# A nanobody against a DUF5615 domain: helix, loop and strand

A valine on one of the target's helices lay beneath both CDR1 and CDR2 of the starting nanobody. The target was a DUF5615 domain-containing protein from Acidobacteriota, possibly a single domain of it, and the binder was a 122-residue VHH. All structures and binding outcomes here were computed, and none was checked by experiment.

Target sequence: MARLFFDEPLSEELCESVADIFPGSLHVRLLGHGGASDTAVWELARTHGCLLVSKDEDFHRLSVLRGAPPKFMWIRLGNCSTRDVDQLLRLRRDDIVTFDEQDEATVLELL

Starting nanobody: QVQLVESGGGVVQAGGSLRLSCAASGSGVSILRMAWYRQAPGNVRRLVAAILSEDGETNYEDSVRGRFTISRDNAENTVSLQMNSLKPEDTAIYYCNVSYRIEGVRLNFNSWGQGTQVTVSS

Folding the sequences together gives this model.
């Protein structure tokens, strides 16, 4: 099962709101690492075996430079609410599952 | 869709040097990064060095920093790894890796070479 790791700008609520389709998903603040640098967030997602989820293009660059793991899910919505992110994750559920299961892909853009 | 041809491995004494080379080819793709990984027996494959296509930024594993140099030839889509001051701990199978995008696809992909053995004798 795919497990998501939400970066700090995304709402902690997402962990509960997607628990039916992505159980065991994590948020950096709920792990007690609020304010962590991008490098620290990257490493936390890697060590927890999660797909890193963020809107921040800096993680795309980290993925390209360092490679997976972690795999990176890049949210490409513009201004959006937590509800918009939840709905996107639900809409793209099957794509996310396929992305998690394959060895050849390292970044998935969601929009 | 990206094909990789690796060369340059072999056996060398500690303190010696080797140069690895990897040529990438493919149509309809945009190469984002070229890299070398290595795998010693019983271990996972780990990044050794990477170079970004966009601006040439590099990243090195700490244990090789200052000894290995990754470089890219844009004209031939070739990445090289110059390995100096080799140690027995550098013994591994070295793999070329390319990160790329296929036009019209919202994913980044990897391709791997078949690997080349590097053996450093003490």
């Amino acid at each position: 099962m795919a497990r998501l790791f939400f970066d700090e700008p995304l709402s902690e609520e997402l962990c509960e709101s997607v628990a039916d389709i992505f159980p065991g998903s994590l948020h950096v603040r709920l792990l007690g690492h609020g304010g962590a640098s991008d490098t620290a967030v990257w490493e936390l997602a890697r060590t927890h075996g999660c797909l890193l989820v963020s809107k921040d293009e800096d993680f795309h660059r980290l993925s390209v430079l360092r490679g997976a793991p972690p795999k990176f899910m890049w949210i490409r919505l513009g201004n959006c609410s937590t509800r918009d992110v939840d709905q996107l994750l639900r809409l793209r559920r099957d794509d996310i599952v396929t992305f998690d299961e394959q060895d050849e892909a390292t970044v998935l853009e969601l929009l | 869709q990206v094909q990789l041809v690796e060369s340059g491995g072999g056996v060398v004494q500690a303190g010696g040097s080797l140069r690895l080379s990897c040529a990438a080819s493919g149509s309809g793709v945009s190469i984002l990064r070229m890299a070398w990984y290595r795998q010693a027996p019983g271990n996972v494959r780990r990044l050794v060095a990477a170079i970004l296509s966009e601006d040439g930024e590099t990243n090195y594993e700490d244990s090789v920093r200052g000894r290995f140099t990754i470089s890219r030839d844009n004209a031939e889509n070739t990445v090289s790894l110059q390995m100096n001051s080799l140690k027995p701990e550098d013994t591994a199978i070295y793999y070329c890796n390319v990160s790329y995008r296929i036009e019209g696809v919202r994913l980044n992909f990897n391709s791997w070479g078949q690997g080349t053995q590097v053996t450093v004798s003490s």

Residues were numbered sequentially along each chain, without an antibody numbering scheme. The valine was the target's Val64, with Arg61 and Leu65 on the same helix. The nanobody's CDR3 ran along the target's strand from Thr106 to Glu109 and the loop just before it, pairing backbone to backbone. A script chose the swaps, all in the nanobody, and each candidate was built on the running best and compared with it.

## The end of CDR3 and the helix face

The first candidate was p.Phe109Leu + p.Asn110Gln, in CDR3. Phe109 had rested against the target's Glu104, and Asn110 had formed a backbone hydrogen bond with the same residue. Next to the starting design, this variant was predicted to bind far better, and it became the running best.

Leu109 touched the target's Ala105 as well as Glu104. Gln110 kept the backbone pairing, packed against Glu104 and Thr106, and hydrogen-bonded to the backbone of the target's Asp103. The binder's Asn108 also gained a hydrogen bond to the Thr106 backbone. A smaller hydrophobic group and a longer amide may have seated CDR3 more closely, though neither swap could be credited alone.

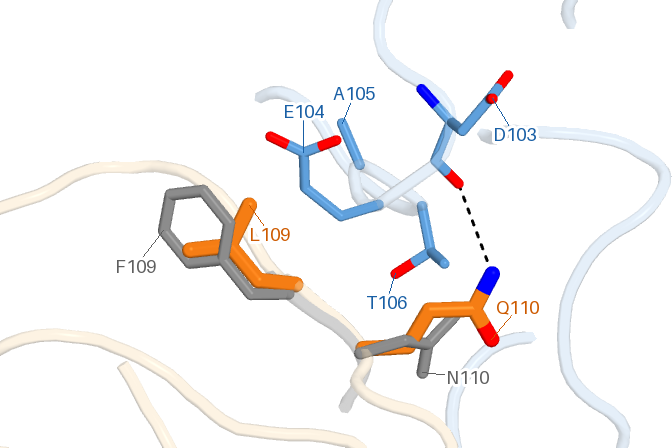
The swaps p.Phe109Leu + p.Asn110Gln beside the target's Asp103, Glu104, Ala105 and Thr106, with old side chains gray, new ones orange and target residues blue. In every panel, a dashed line is a polar contact in that particular model; the text counts only contacts that most of the models share.

In CDR1, p.Leu32Glu replaced a leucine that had packed against the target's Val64. The computed binding outlook was strongly negative. Glu32 only grazed the valine, although the binder's Arg33 gained a hydrogen bond to the backbone of the target's Arg66. A carboxylate was probably a poor cover for a nonpolar side chain that offered nothing in exchange for its bound water.

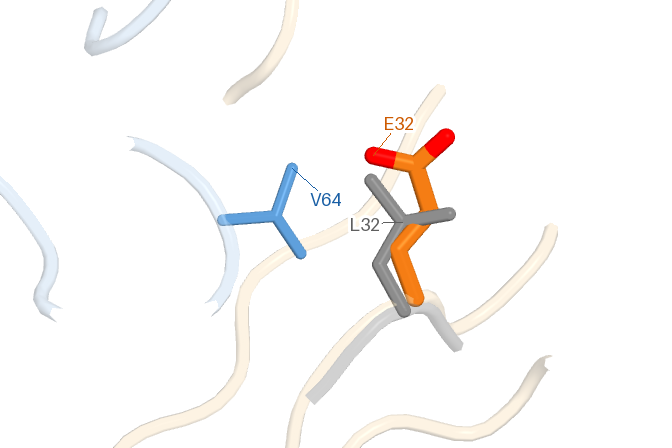
The swap p.Leu32Glu beside the target's Val64.

In CDR2, p.Glu57Trp removed a glutamate that had formed a salt bridge with the target's Arg61 and leaned on Leu65. The predicted effect on binding was negative. Trp57 still touched Leu65 but could not replace the salt bridge. The binder's Asn59 also came off Leu65, and Gln110 stopped packing on the target's Glu104. The lost charge, the added bulk or both could have been responsible.

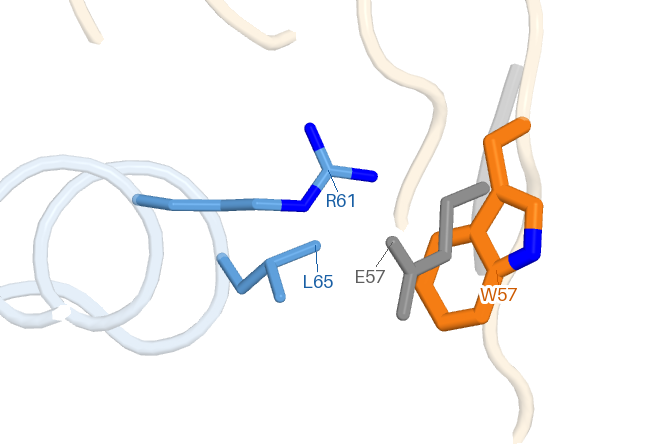
The swap p.Glu57Trp with the target's Arg61 and Leu65.

## CDR3 along the strand

The candidate p.Leu107Ile + p.Leu109Arg changed two CDR3 leucines. Leu107 had lain against the target's Phe99 and Leu108, and Leu109 against Glu104 and Ala105. The modelled grip on the target loosened. Ile107 kept only Leu108, and Arg109 only Glu104, with no salt bridge despite their opposite charges. Elsewhere the binder's Arg33 picked up the target's Leu65, while its Glu54 lost a salt bridge to Arg61. Thinner nonpolar packing was a plausible cause, but the share of each swap was unknown.

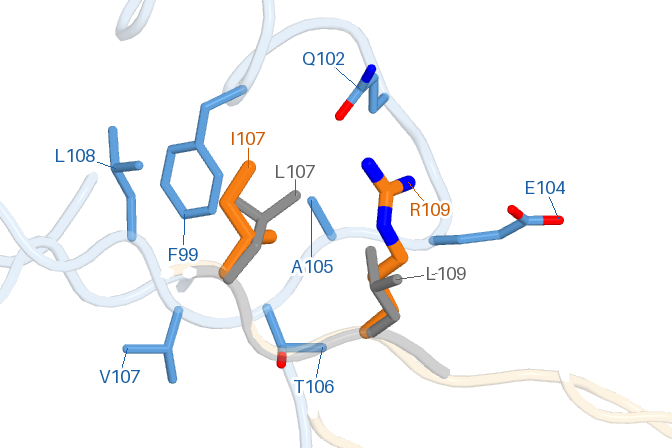
The swaps p.Leu107Ile + p.Leu109Arg among the target's Phe99, Glu104, Ala105 and Leu108.

The same leucines, with the same partners, were replaced in p.Leu107Asn + p.Leu109Ile. This variant looked like a far worse binder than the running best in the prediction. Asn107 left the target's Phe99 and Leu108 for Ala105, and Ile109 touched only Glu104. The binder's Arg106 no longer sat near the like charge of the target's Arg76, but any relief was evidently too small. A polar amide probably suited the hydrophobic patch badly, although the isoleucine may also have contributed.

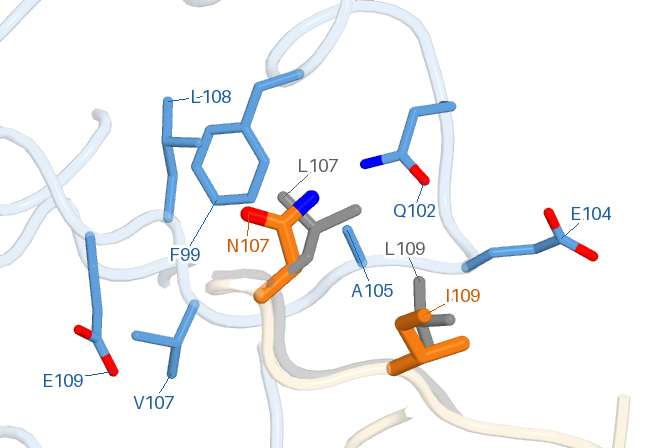
The swaps p.Leu107Asn + p.Leu109Ile near the target's Phe99, Glu104, Ala105 and Leu108.

With p.Leu107Phe, only the leucine facing the target's Phe99 and Leu108 changed. Next to the running best, the variant was expected to bind worse. Phe107 touched Leu108 but missed Phe99, and the binder's Asn108 lost a hydrogen bond to the target's Thr106 backbone. Along with the isoleucine and asparagine candidates, this suggested that leucine's shape mattered here as well as its hydrophobicity.

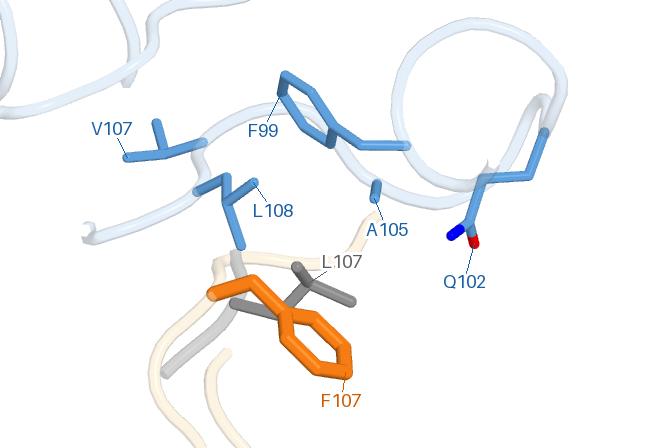
The swap p.Leu107Phe beside the target's Phe99, Ala105 and Leu108.

## The helix face and the loop before the strand

The swap p.Leu32Arg put a positive charge in place of the CDR1 leucine that covered the target's Val64. Its predicted binding outlook was very unfavorable. Arg32 merely brushed the target's His60 and Val64. The binder's Arg33 gained contact with Leu65, and its Glu54 lost the salt bridge to Arg61. Since either charge at position 32 had fared badly, the loss of snug nonpolar packing was the likely common cause.

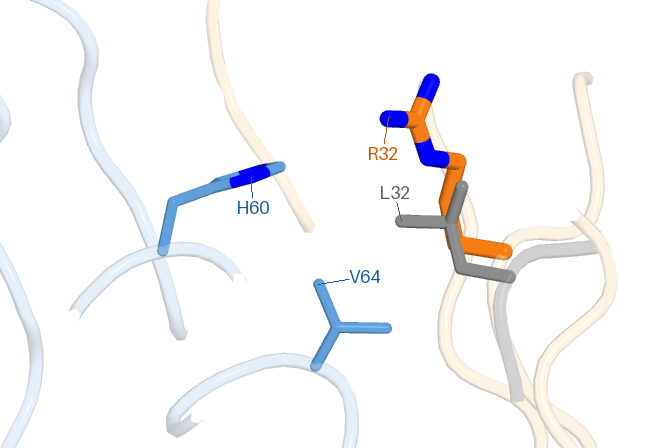
The swap p.Leu32Arg near the target's His60 and Val64.

Next door, p.Arg33His replaced an arginine that had packed on the target's Val64 and hydrogen-bonded to its backbone. The computed effect on binding was negative. His33 preserved both interactions and added Leu65, so its own contacts did not explain the result. In CDR2, however, Glu54 lost its salt bridge to the target's Arg61 and Asn59 left Leu65. A short, rigid ring may have altered how that loop settled on the helix.

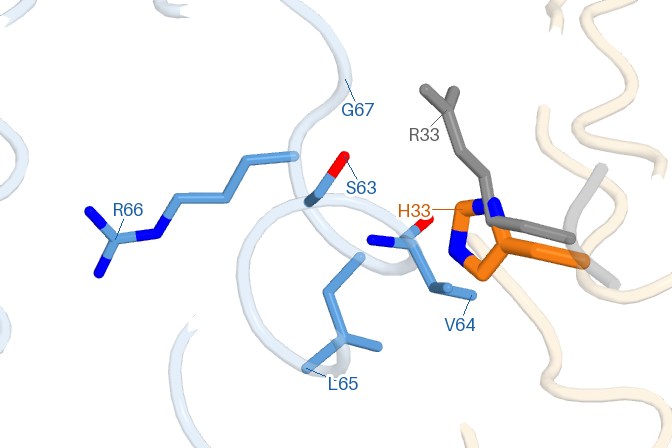
The swap p.Arg33His against the target's Val64, Leu65 and Arg66.

In CDR3, p.Leu109Met exchanged the leucine lying on the target's Glu104 and Ala105 for an unbranched side chain. The grip on the target was predicted to loosen. Met109 kept both partners, while in CDR2, Leu52 came off the target's Val64 and Asn59 off Leu65. A small shift of the whole nanobody was possible, but the local contacts gave no clear reason.

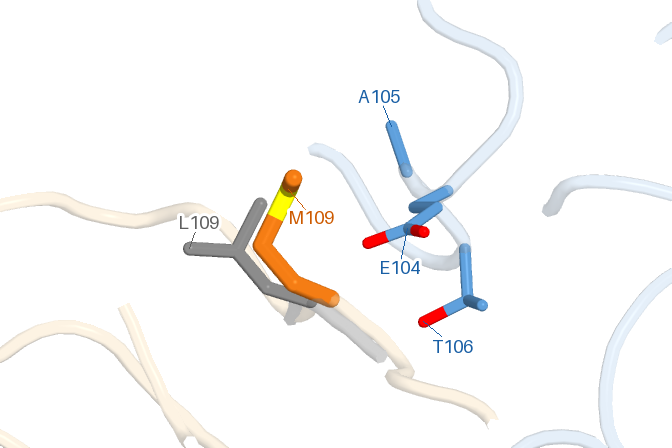
The swap p.Leu109Met with the target's Glu104, Ala105 and Thr106.

The swap p.Asp55Asn neutralized a CDR2 aspartate that had formed a salt bridge with the target's Arg61. In the model, the variant looked like neither a better nor a worse binder, and the running best stayed. Asn55 made no lasting contact, and the binder's Glu54 let go of Arg61 too. The remaining Glu57 may have been partner enough for that arginine.

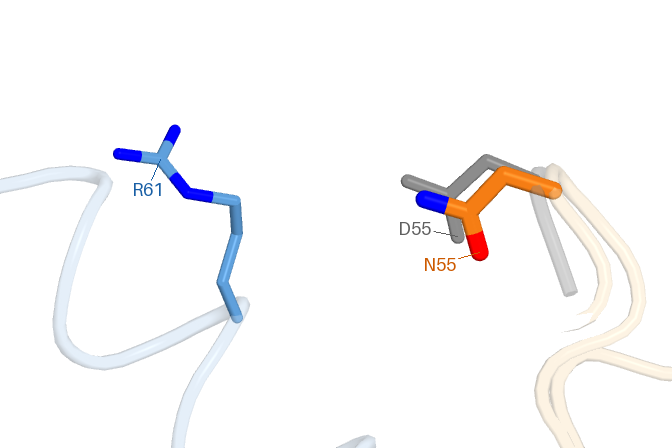
The swap p.Asp55Asn near the target's Arg61.

The candidate p.Leu32Ser + p.Gln110Ser altered both halves of the interface. Leu32 had covered the target's Val64, while Gln110 had hydrogen-bonded to the backbones of Asp103 and Glu104 and packed on Glu104 and Thr106. Against the running best, it was predicted to bind far worse. The complex could not be placed with confidence, so no new contacts could be read. Losing the leucine fitted the earlier results at position 32, but the shortened side chain at 110 may have mattered too.

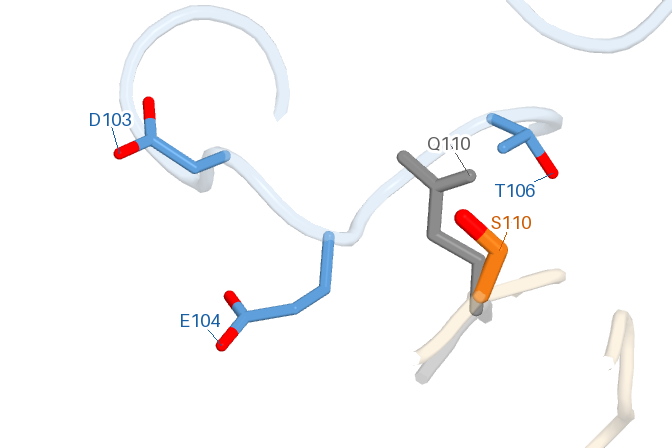
The swap p.Gln110Ser beside the target's Asp103, Glu104 and Thr106.

## The first half of CDR3 and the helix contacts

The swap p.Glu103Pro changed a CDR3 glutamate that had no stable contact with the target. The modelled binding outlook was positive, and this candidate became the running best. Pro103 stayed clear of the target as well, but the framework's Leu47 now packed against the target's Arg66. Proline restricts the backbone and may have steadied the loop, or removing a negative charge near an acidic stretch of the target may have helped. The contacts did not settle the question.

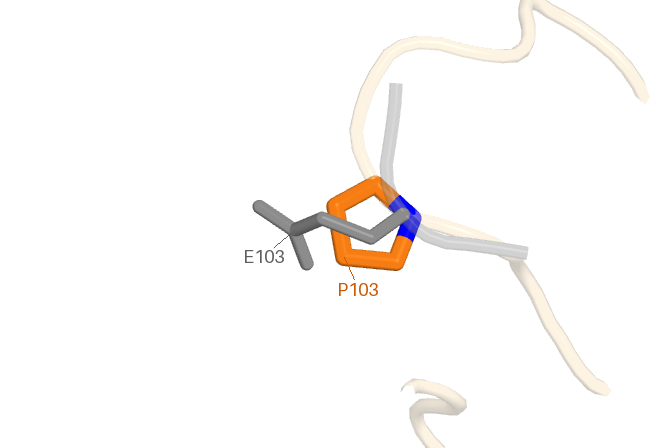
The swap p.Glu103Pro, with no target residue close enough to be drawn.

At the base of CDR3, p.Ser99Tyr replaced a serine that also lacked a lasting target contact. The predicted effect on binding was positive, and the tyrosine joined the proline in the running best. Tyr99 packed against the target's Val64, Gly67 and Thr106 and hydrogen-bonded to the backbone of Ala68. In CDR2, Leu52 gained contact with the target's Arg61, and Asn59 a hydrogen bond to the Leu65 backbone. The ring probably filled a space between helix and strand that serine was too short to reach.

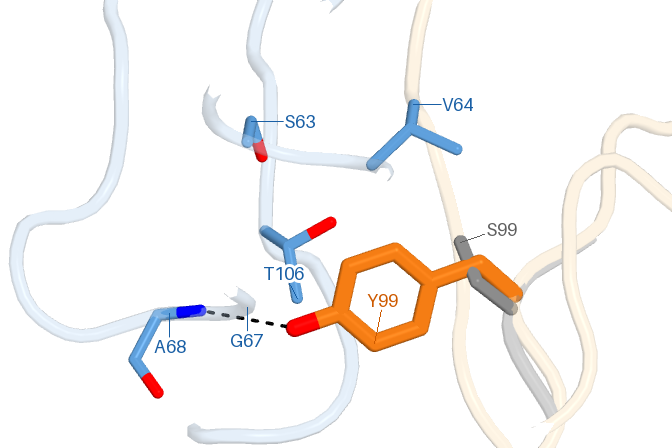
The swap p.Ser99Tyr among the target's Val64, Gly67, Ala68 and Thr106.

In CDR1, p.Arg33Tyr took away the arginine that lay on the target's Val64 and bonded to its backbone. The computed grip on the target loosened greatly, and no reliable arrangement of the complex emerged. With histidine also disfavored, the position seemed to suit a long, flexible side chain better than a ring.

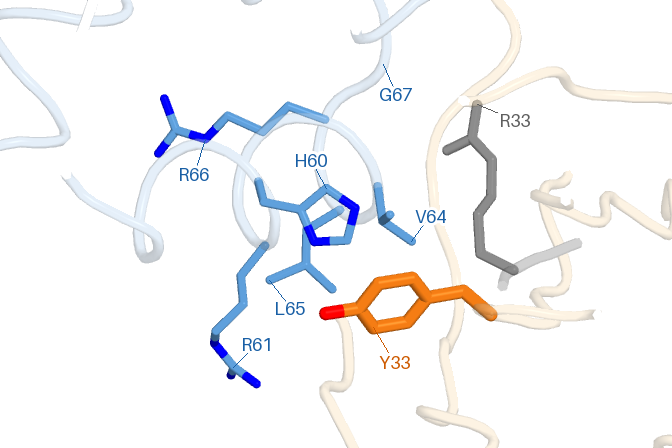
The swap p.Arg33Tyr with the target's Arg61, Val64 and Leu65.

The swap p.Arg101Thr removed a CDR3 arginine that had formed a salt bridge with the target's Glu109. The variant looked about as good a binder as the running best in the prediction, and was not carried forward. Thr101 had no steady partner. The binder's Arg106 also paired with Glu109, which may have made Arg101 dispensable.

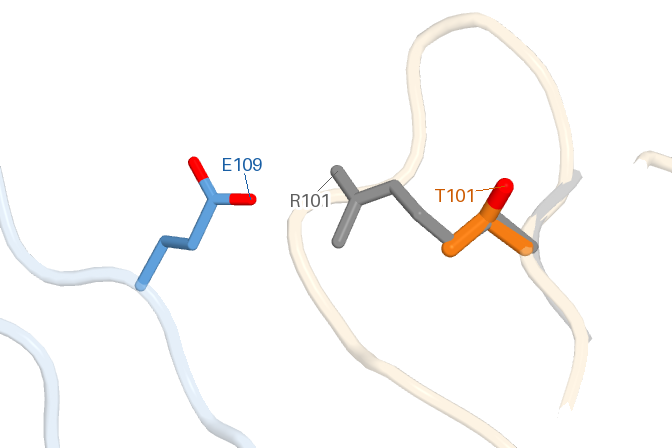
The swap p.Arg101Thr near the target's Glu109.

In CDR2, p.Glu54Asn replaced a glutamate salt-bridged to the target's Arg61. Next to the running best, the variant was expected to bind about equally well, and it was not kept. Asn54 made only glancing contact with the arginine. The binder's Asp55 and Glu57 probably supplied enough negative charge without it.

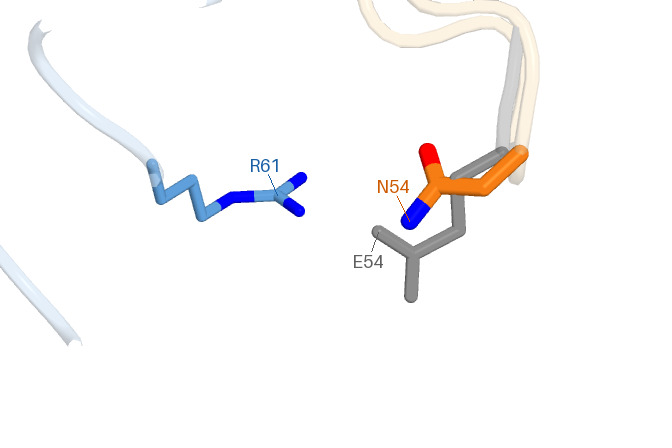
The swap p.Glu54Asn beside the target's Arg61.

The candidate p.Thr58Asp + p.Tyr99Asp placed aspartates in CDR2 and CDR3. Thr58 had only skimmed the target's Leu65, whereas Tyr99 had packed on Val64, Gly67 and Thr106 and bonded to the Ala68 backbone. The predicted binding outlook was negative.

Asp58 remained marginal, and Asp99 hardly reached the target's Ser63, Val64 and Thr106. The binder's Asn108 gained a hydrogen bond to the Thr106 backbone, but Asn59 lost its bond to the target's Leu65 and Leu107 left Ala105. Given how serine had compared with tyrosine, losing the ring was the likelier cause, though Asp58 was never tried alone.

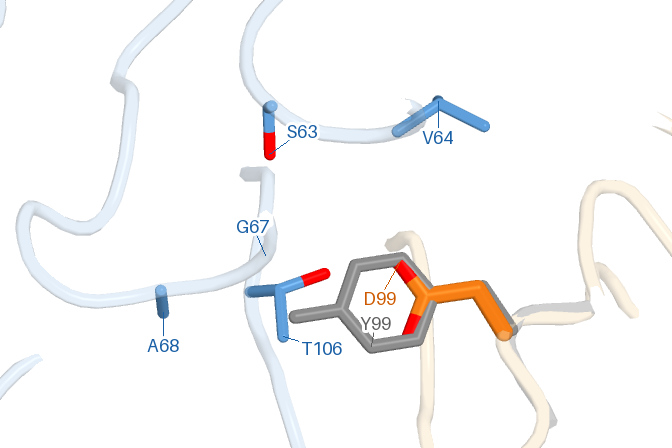
The swap p.Tyr99Asp near the target's Ser63, Val64, Gly67, Ala68 and Thr106.

## The whole interface

The best design overall carried p.Ser99Tyr + p.Glu103Pro + p.Phe109Leu + p.Asn110Gln, all in CDR3. It was predicted to bind far better than the start, with a confidently modelled interface.

Final nanobody: QVQLVESGGGVVQAGGSLRLSCAASGSGVSILRMAWYRQAPGNVRRLVAAILSEDGETNYEDSVRGRFTISRDNAENTVSLQMNSLKPEDTAIYYCNVYYRIPGVRLNLQSWGQGTQVTVSS

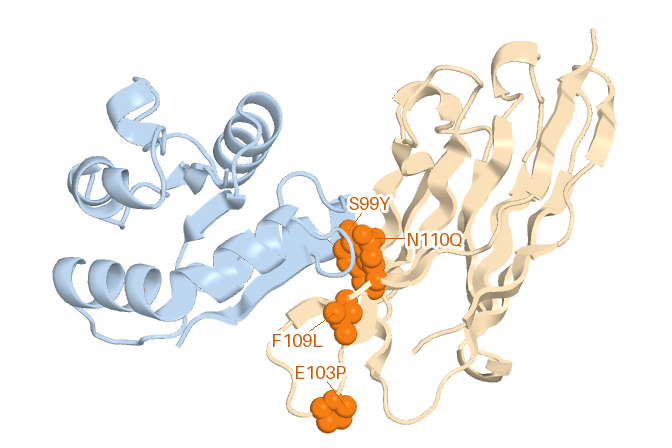
The final complex, with the target pale blue, the binder pale orange and the side chains that differ from the start as orange spheres.

## What the target wanted from a binder

On the helix, the predictions favored surrounding the target's Val64 with a nonpolar leucine at binder position 32, a flexible arginine at 33 and a tyrosine at 99 that also reached the strand. Charges at 32, rings at 33 and short polar residues at 99 were the things to avoid. Facing the target's Arg61, glutamate at 57 was preferred to tryptophan, while the acid at either 54 or 55 could be spared.

Along the strand and its loop, the favored designs kept the backbone pairing of binder residues 106, 108 and 110. They had leucines at 107 and 109, where even other hydrophobic residues fared worse, and a long amide at 110, though that glutamine was never assessed alone. Proline was favored at 103 without touching the target, and the salt bridge from 101 was optional. Overall, the predictions rewarded closely fitted packing and backbone hydrogen bonds more than extra charge pairs.